# Editing a nanobody against a Thiorhodovibrio arabinanase domain

The target was an extracellular endo-alpha-(1->5)-L-arabinanase C-terminal domain-containing protein from Thiorhodovibrio frisius, possibly just one domain of it.

Target sequence: MRVRVHWPLAALLLLLTINVQAAENFSGQWNTIWGSGTAATNLTMTQDGNQVAGNYAYRGGAIVGVVSENVLRGSWSQTDGARGTLEFRLSPDGQSFQGRWRNGTSGPWAPDSWNGVRK

Starting nanobody, numbered sequentially along the chain: EVQLQESGGGLVQAGGSLRLSCAASGSTSSINIWGWYRQAPGKQREVVAVIFRSGTTVYVDSVKGRFTISRDNAKNTVYLQMNSLKPEDTAVYYCNVYRGADPEDNEWGKGTLVTVSS

In silico complex, binder last:
């Protein structure tokens, strides 16, 4: 038995609205984790064009960077004197990112990921 | 590559005003993001205000309507106009710049103390 459903015009408009809202950037509030899921911090980011500034609670962290395609590349710095670089890759639906970080600007990336889910 | 010099901190009574300045020197041709941050005694550093190259500004809620960030690209200087100051605004204020040419192009000033007496 085949059921043909005529989609109402309102549902089509809703789908278009959802597709526009799925256009992604890093602006917003994020629950982030690292340390194999045992460490957490909130992260707030604002994206303006391809530029991002953000802050997180752990050790007074600050993030700045530039987005190319779906990847934020930038730096992090903390009040304990630690600083380094990061790369966050935004998911296609804009609701999560997978990331990595390292101390300084070169050398090995940390073995732990730094991942986020939009609040 | 960029050196930052903050100025304008000091002691002021509640309700008063101060204007902070941060002048950048060195490799300043591509500064994209300026920021003001503050750290009060016993607290974590927090963002106060950020200004992007486009002129877009972001403020922490506690300072909206009282503080204004602005930039003068010709002078490589960012300002923080602080009005209606409250004792809870007492902190060391830090200037921050991001040039965007390299992920490590994130530089911090040494800070300027603002004390607001009741």
């Amino acid at each position: 038995m085949r059921v043909r459903v005529h989609w109402p015009l309102a549902a089509l408009l809703l789908l278009l609205t959802i597709n526009v809202q799925a256009a992604e950037n890093f602006s917003g509030q994020w629950n982030t984790i690292w340390g194999s899921g045992t460490a957490a911090t909130n992260l707030t980011m604002t994206q303006d064009g391809n530029q991002v500034a953000g802050n997180y609670a752990y050790r007074g962290g600050a993030i700045v960077g530039v987005v190319s395609e779906n990847v934020l590349r930038g730096s992090w710095s903390q009040t304990d004197g630690a600083r380094g670089t990061l790369e966050f890759r935004l998911s296609p639906d804009g609701q999560s990112f997978q990331g990595r970080w390292r101390n300084g600007t070169s050398g090995p990336w940390a073995p732990d990921s730094w991942n986020g889910v939009r609040k | 590559e960029v050196q930052l010099q903050e100025s304008g901190g000091g002691l002021v009574q509640a309700g008063g005003s101060l204007r902070l300045s941060c002048a950048a020197s060195g490799s300043t041709s591509s500064i994209n993001i300026w920021g003001w941050y503050r750290q009060a005694p016993g607290k974590q550093r927090e963002v106060v205000a950020v200004i992007f190259r486009s002129g877009t500004t972001v403020y922490v809620d506690s300072v909206k309507g009282r503080f204004t960030i602005s930039r003068d690209n010709a002078k490589n200087t960012v300002y923080l106009q602080m009005n209606s100051l409250k004792p809870e605004d007492t902190a060391v204020y830090y200037c921050n710049v991001y040039r965007g040419a390299d992920p490590e192009d994130n530089e911090w000033g040494k800070g300027t103390l603002v004390t607001v007496s009741s």

Structures and outcomes here are all computational, so a prediction, not an assay, settled each verdict.

Round 1. S54Q, in CDR2, was predicted to weaken binding sharply relative to the starting nanobody, the first reference. The binder's Ser54 had hydrogen-bonded to the target's Asp48, whereas glutamine only grazed Asp48 and Gln51. The longer side chain probably overshot a partner that serine's short hydroxyl reached comfortably.

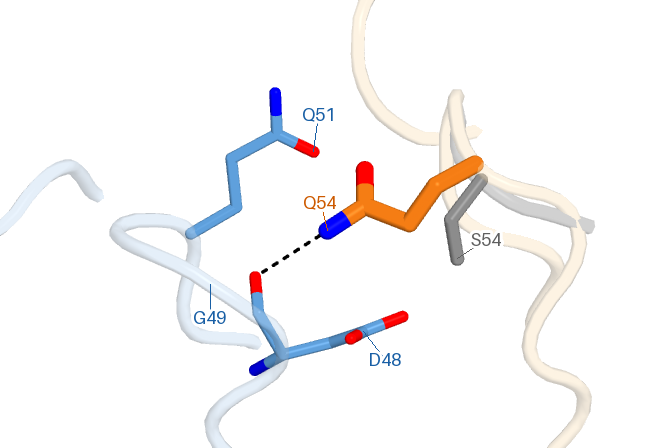
S54Q near the target's Asp48, Gly49 and Gln51, with the old side chain gray, the new one orange and target residues blue. These views use one predicted model apiece and draw its polar contacts as dashes; a bond that most other predictions lack is treated as absent in the text.

Round 2. G100N, in CDR3, brought a large predicted weakening. Glycine had only brushed the target's Val66, and the variant could not be docked reliably. So slight an original contact does not explain the loss.

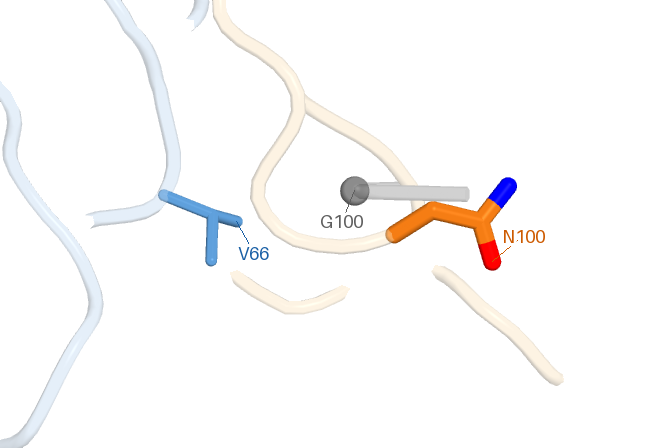
G100N beside the target's Val66, with the variant overlaid on the reference pose.

Round 3. With P103F, also in CDR3, binding was predicted to weaken. Proline had rested against the target's Gly74 and Thr85, with a backbone hydrogen bond to Ser75. Phenylalanine found no lasting contact. Proline's compact ring restricts the backbone, and may have held the loop against these strands.

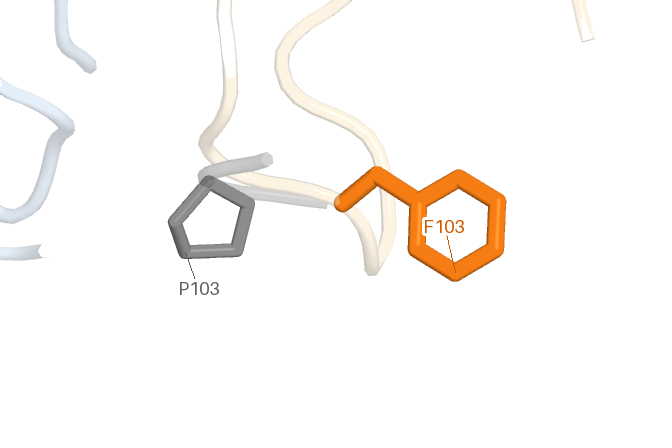
P103F, with the old binder overlaid on the new pose and no target residue near enough to draw.

Round 4. Y98D, in CDR3, left predicted binding about the same, and the reference stayed. Tyrosine had covered the target's Val64 and Gly65, while aspartate reached only Val64. The binder's Asn32 also lost its hydrogen bond to the target's Gln51. New contacts may have compensated: the binder's Ile33, Ala101 and Pro103 met the target's Val64, Ser75 and Arg83, respectively.

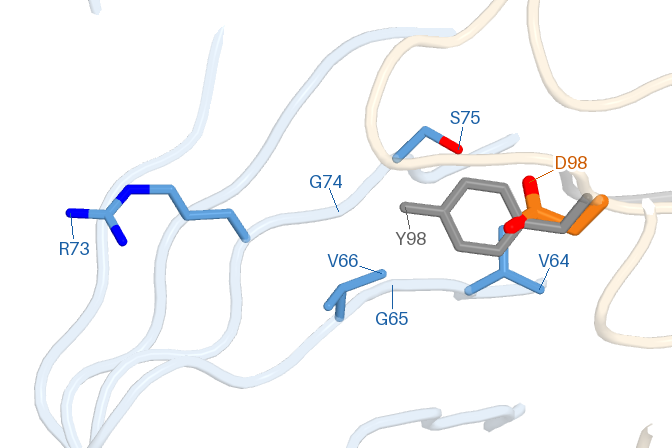
Y98D with the target's Val64 to Val66 and Arg73 to Ser75.

Round 5. T56A in CDR2, with N96A and N106L in CDR3, was predicted to weaken binding greatly. Thr56 had hydrogen-bonded to the target's Asp48, Asn106 had bonded to Ser75 and leaned on Val64, and Asn96 had just skimmed Val64. No dependable pose emerged. Nonpolar side chains cannot replace those hydrogen bonds, a plausible cause, though no edit was tested alone.

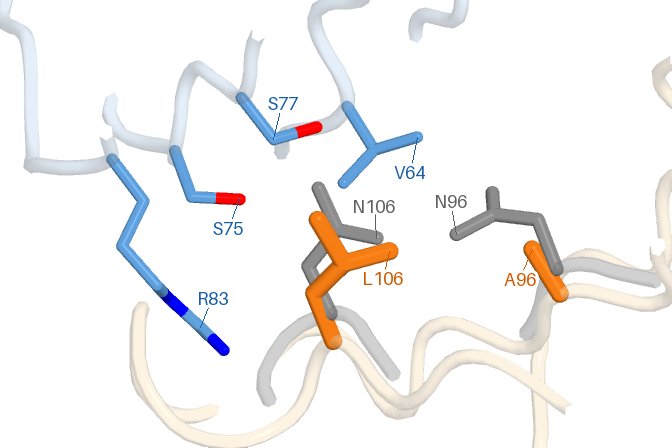
N106L and N96A near the target's Val64, Ser75, Ser77 and Arg83.

Round 6. Combining N32Q, F52V and P103S, one edit in each CDR, made predicted binding much weaker. Asn32 had bonded to the target's Gln51, Phe52 had spread across Thr46, Asp48, Gln51, Val52 and Ala53, and Pro103 had anchored CDR3. The variant's placement was uncertain. Valine offers far less surface than phenylalanine, but any of the edits could have contributed.

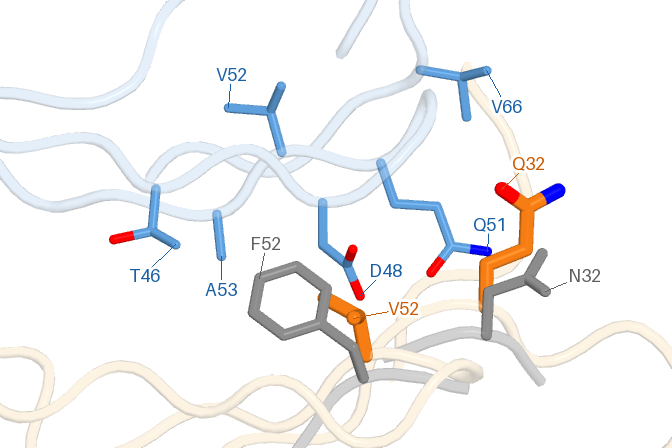
F52V and N32Q by the target's Thr46, Asp48, Gln51 to Ala53 and Val66.

Round 7. V58N, in CDR2, was predicted to weaken binding. Asparagine kept valine's contact with the target's Thr46 and even added a hydrogen bond to it. However, the binder's Asn32 lost its bond to the target's Gln51, and Phe52 came off the target's Ala53. The new bond apparently did not repay those losses.

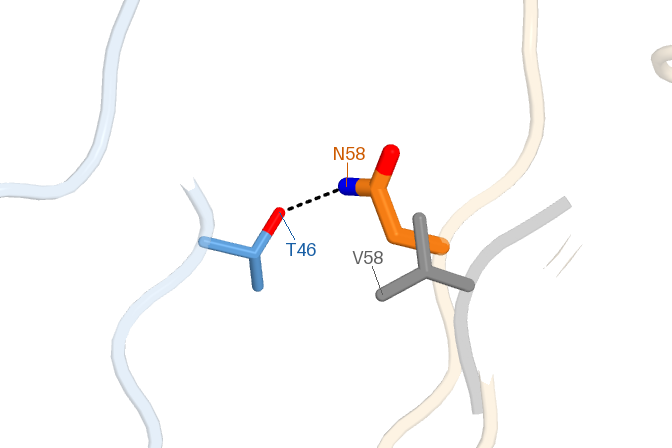
V58N next to the target's Thr46.

Round 8. For N32Y with P103H, the prediction was far weaker binding. Aromatic rings replaced both the small amide bonded to the target's Gln51 and the proline lying on Gly74 and Thr85. No trustworthy pose remained. The result echoed round 3, although the two edits cannot be separated.

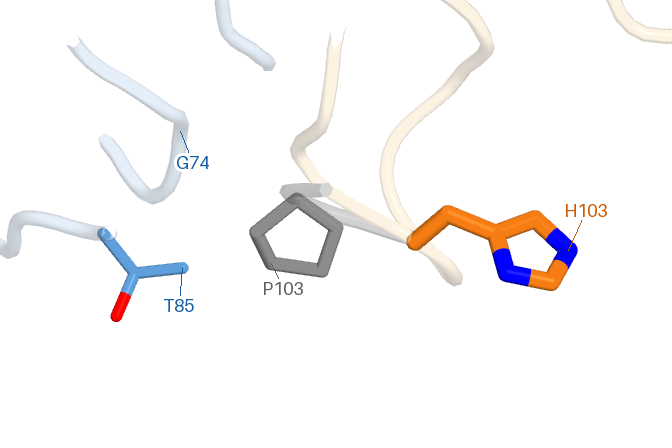
P103H by the target's Gly74 and Thr85, with the variant overlaid on the reference pose.

Round 9. F52W, Y98I and P103T together were predicted to weaken binding severely. They enlarged the ring on the target's Thr46 to Ala53 patch, removed the ring over Val64 and Gly65, and replaced the proline near Thr85. With no reliable model of the complex, the cause stayed unresolved.

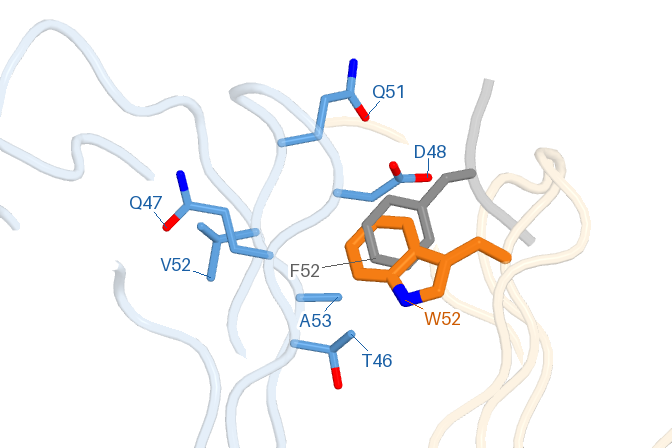
F52W with the target's Thr46 to Asp48 and Gln51 to Ala53.

Round 10. F52L alone produced a steep predicted weakening. Phenylalanine had lain across the target's strands from Thr46 to Ala53, and with leucine the nanobody had no convincing pose. Both side chains are hydrophobic, so the patch probably needed the ring's broad, flat shape.

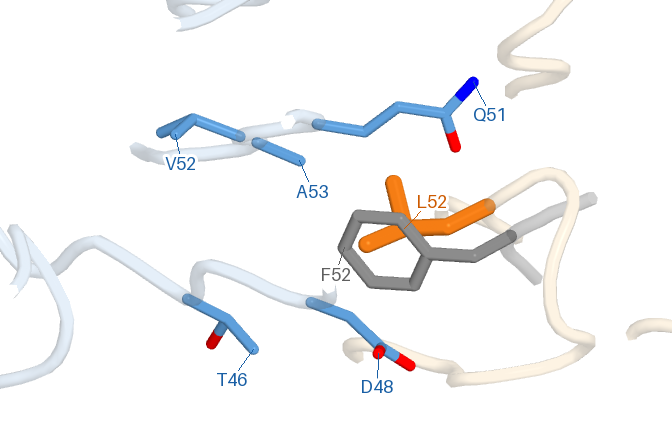
F52L by the target's Thr46, Asp48, Gln51, Val52 and Ala53.

Round 11. R53G, in CDR2, was predicted to strengthen binding, and this design became the reference. Arginine had hardly touched the target's Gln51, whereas glycine formed a backbone hydrogen bond with it. The binder's Asn32 gave up its own contacts with that glutamine. Shedding a long side chain may have let the loop's backbone settle closer.

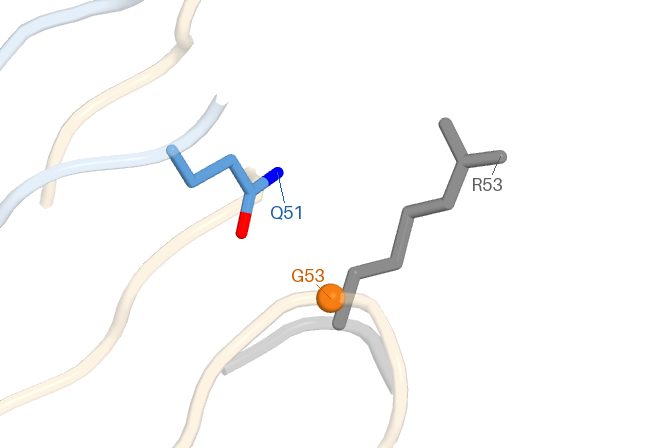
R53G beside the target's Gln51.

Round 12. I33L in CDR1 with G53L greatly weakened predicted binding. Ile33 had pressed against the target's Gln51, but leucine merely grazed Ala53. The binder's Leu53 lost glycine's backbone bond and made no stable contact. Its Phe52 also left the target's Ala53, though Asn32 touched Gln51 again. Bulk at binder position 53 may have been unwelcome, as round 11 suggested, but I33L could share the blame.

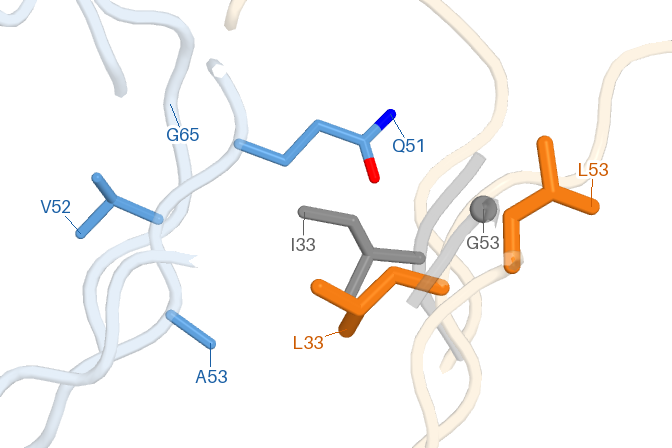
I33L and G53L near the target's Gln51, Val52, Ala53 and Gly65.

Round 13. Y98F with N106Q was predicted to strengthen binding, and both joined R53G in the reference. Phenylalanine covered the target's Val64, Gly65 and Val66, just as tyrosine had in the previous reference. Glutamine kept asparagine's contacts with the target's Val64, Ser75 and Arg83, while adding packing against Ser77 and hydrogen bonds to the backbones of Ala62 and Ser75.

The loop also rearranged. The binder's Asp105 gained a salt bridge to the target's Arg83, and Pro103 left the target's Gly74 and Ser75, replacing Glu104 against the target's Thr105. Glutamine's longer reach is an appealing explanation, but neither edit was isolated.

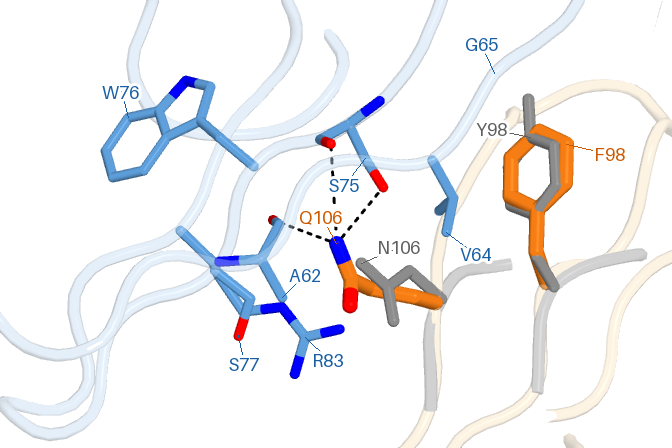
N106Q and Y98F with the target's Ala62, Val64, Gly65, Ser75 to Ser77 and Arg83.

Round 14. T56S made no real difference to predicted binding and was not kept. Serine preserved threonine's hydrogen bond to the target's Asp48 but lost the packing against it. The hydroxyl therefore seemed to matter more than the methyl group.

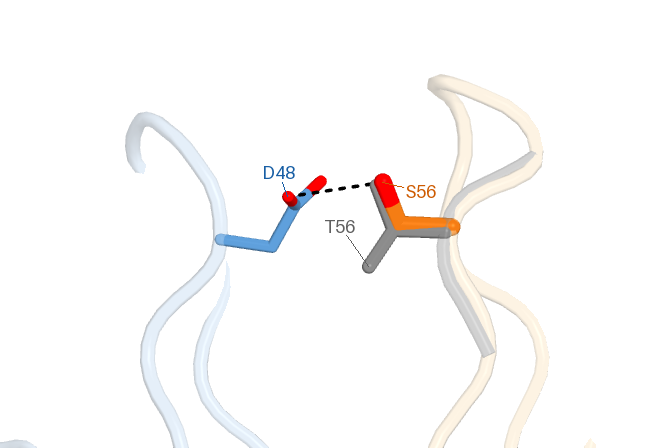
T56S beside the target's Asp48.

Round 15. With I31T in CDR1 and G100N and E104P in CDR3, binding was predicted to strengthen, and all three were carried forward. Ile31 and Gly100 had lacked consistent contacts. Now Thr31 made a backbone hydrogen bond with the target's Gln51, and Asn100 rested on Val66. Where Glu104 had only skimmed the surface, proline sat on the target's Gly74 and Thr85, the spot Pro103 had originally held.

G100N alone had sharply weakened predicted binding in round 2, so its effect may depend on the surrounding loop, or the other edits may have outweighed it.

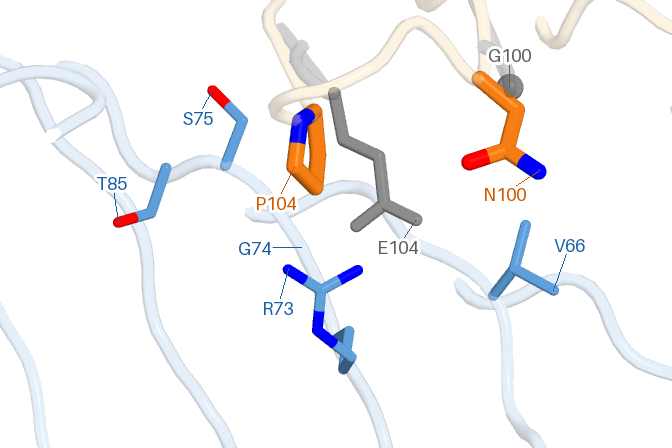
E104P and G100N near the target's Val66, Arg73 to Ser75 and Thr85.

Round 16. D105S, in CDR3, left predicted binding essentially unchanged, so the aspartate stayed. Its salt bridge to the target's Arg83 gave way to a faint serine contact with Ser75. The bridge apparently added little, as often happens when water competes for charged groups.

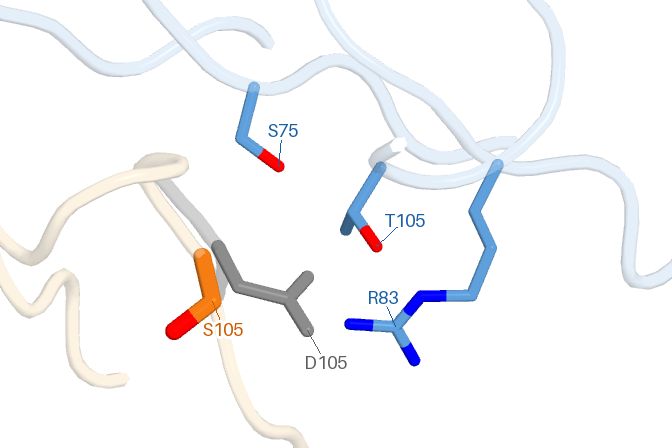
D105S with the target's Ser75, Arg83 and Thr105.

The best design overall came from round 15 and carried I31T, R53G, Y98F, G100N, E104P and N106Q. Its interface was confidently modelled, and it was predicted to bind far more strongly than the starting nanobody.

Final sequence: EVQLQESGGGLVQAGGSLRLSCAASGSTSSTNIWGWYRQAPGKQREVVAVIFGSGTTVYVDSVKGRFTISRDNAKNTVYLQMNSLKPEDTAVYYCNVFRNADPPDQEWGKGTLVTVSS

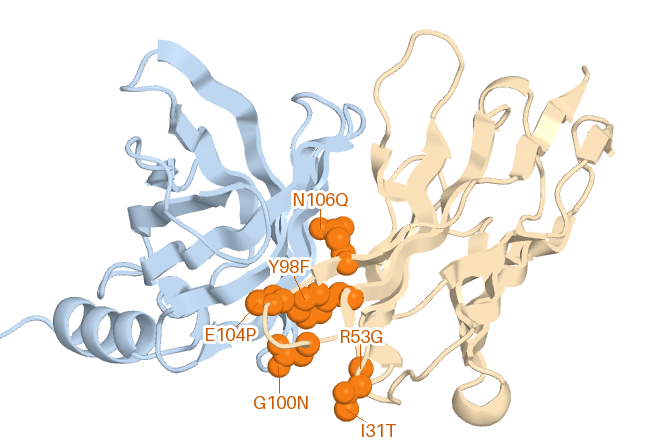
The final complex, with the target pale blue, the binder pale orange and side chains that differ from the start as orange spheres.

For this target, the predictions favor a CDR2 that fits closely against the strands around Asp48 and Gln51. On the binder, that means phenylalanine at 52, glycine at 53, short hydroxyl side chains at 54 and 56 for the target's Asp48, and valine at 58 against its Thr46.

In CDR3, they favor a proline over the target's Gly74 and Thr85, and an amide at binder position 106 to hydrogen-bond with Ser75. Phenylalanine at 98 suited the target's Val64 to Val66 stretch, although aspartate was tolerated earlier. The binder's framework residues Tyr37, Gln44, Arg45, Val47 and Trp108 also met the target, around Asn55, Gly60, Ala62, Ser77 and Thr79, but were never edited.

The predictions argue against replacing the binder's Phe52 or Pro103, lengthening Ser54 or putting bulk at 53. They also caution against judging by polar contacts alone, since an added hydrogen bond at 58 came with weaker predicted binding, while losing the salt bridge at 105 changed little.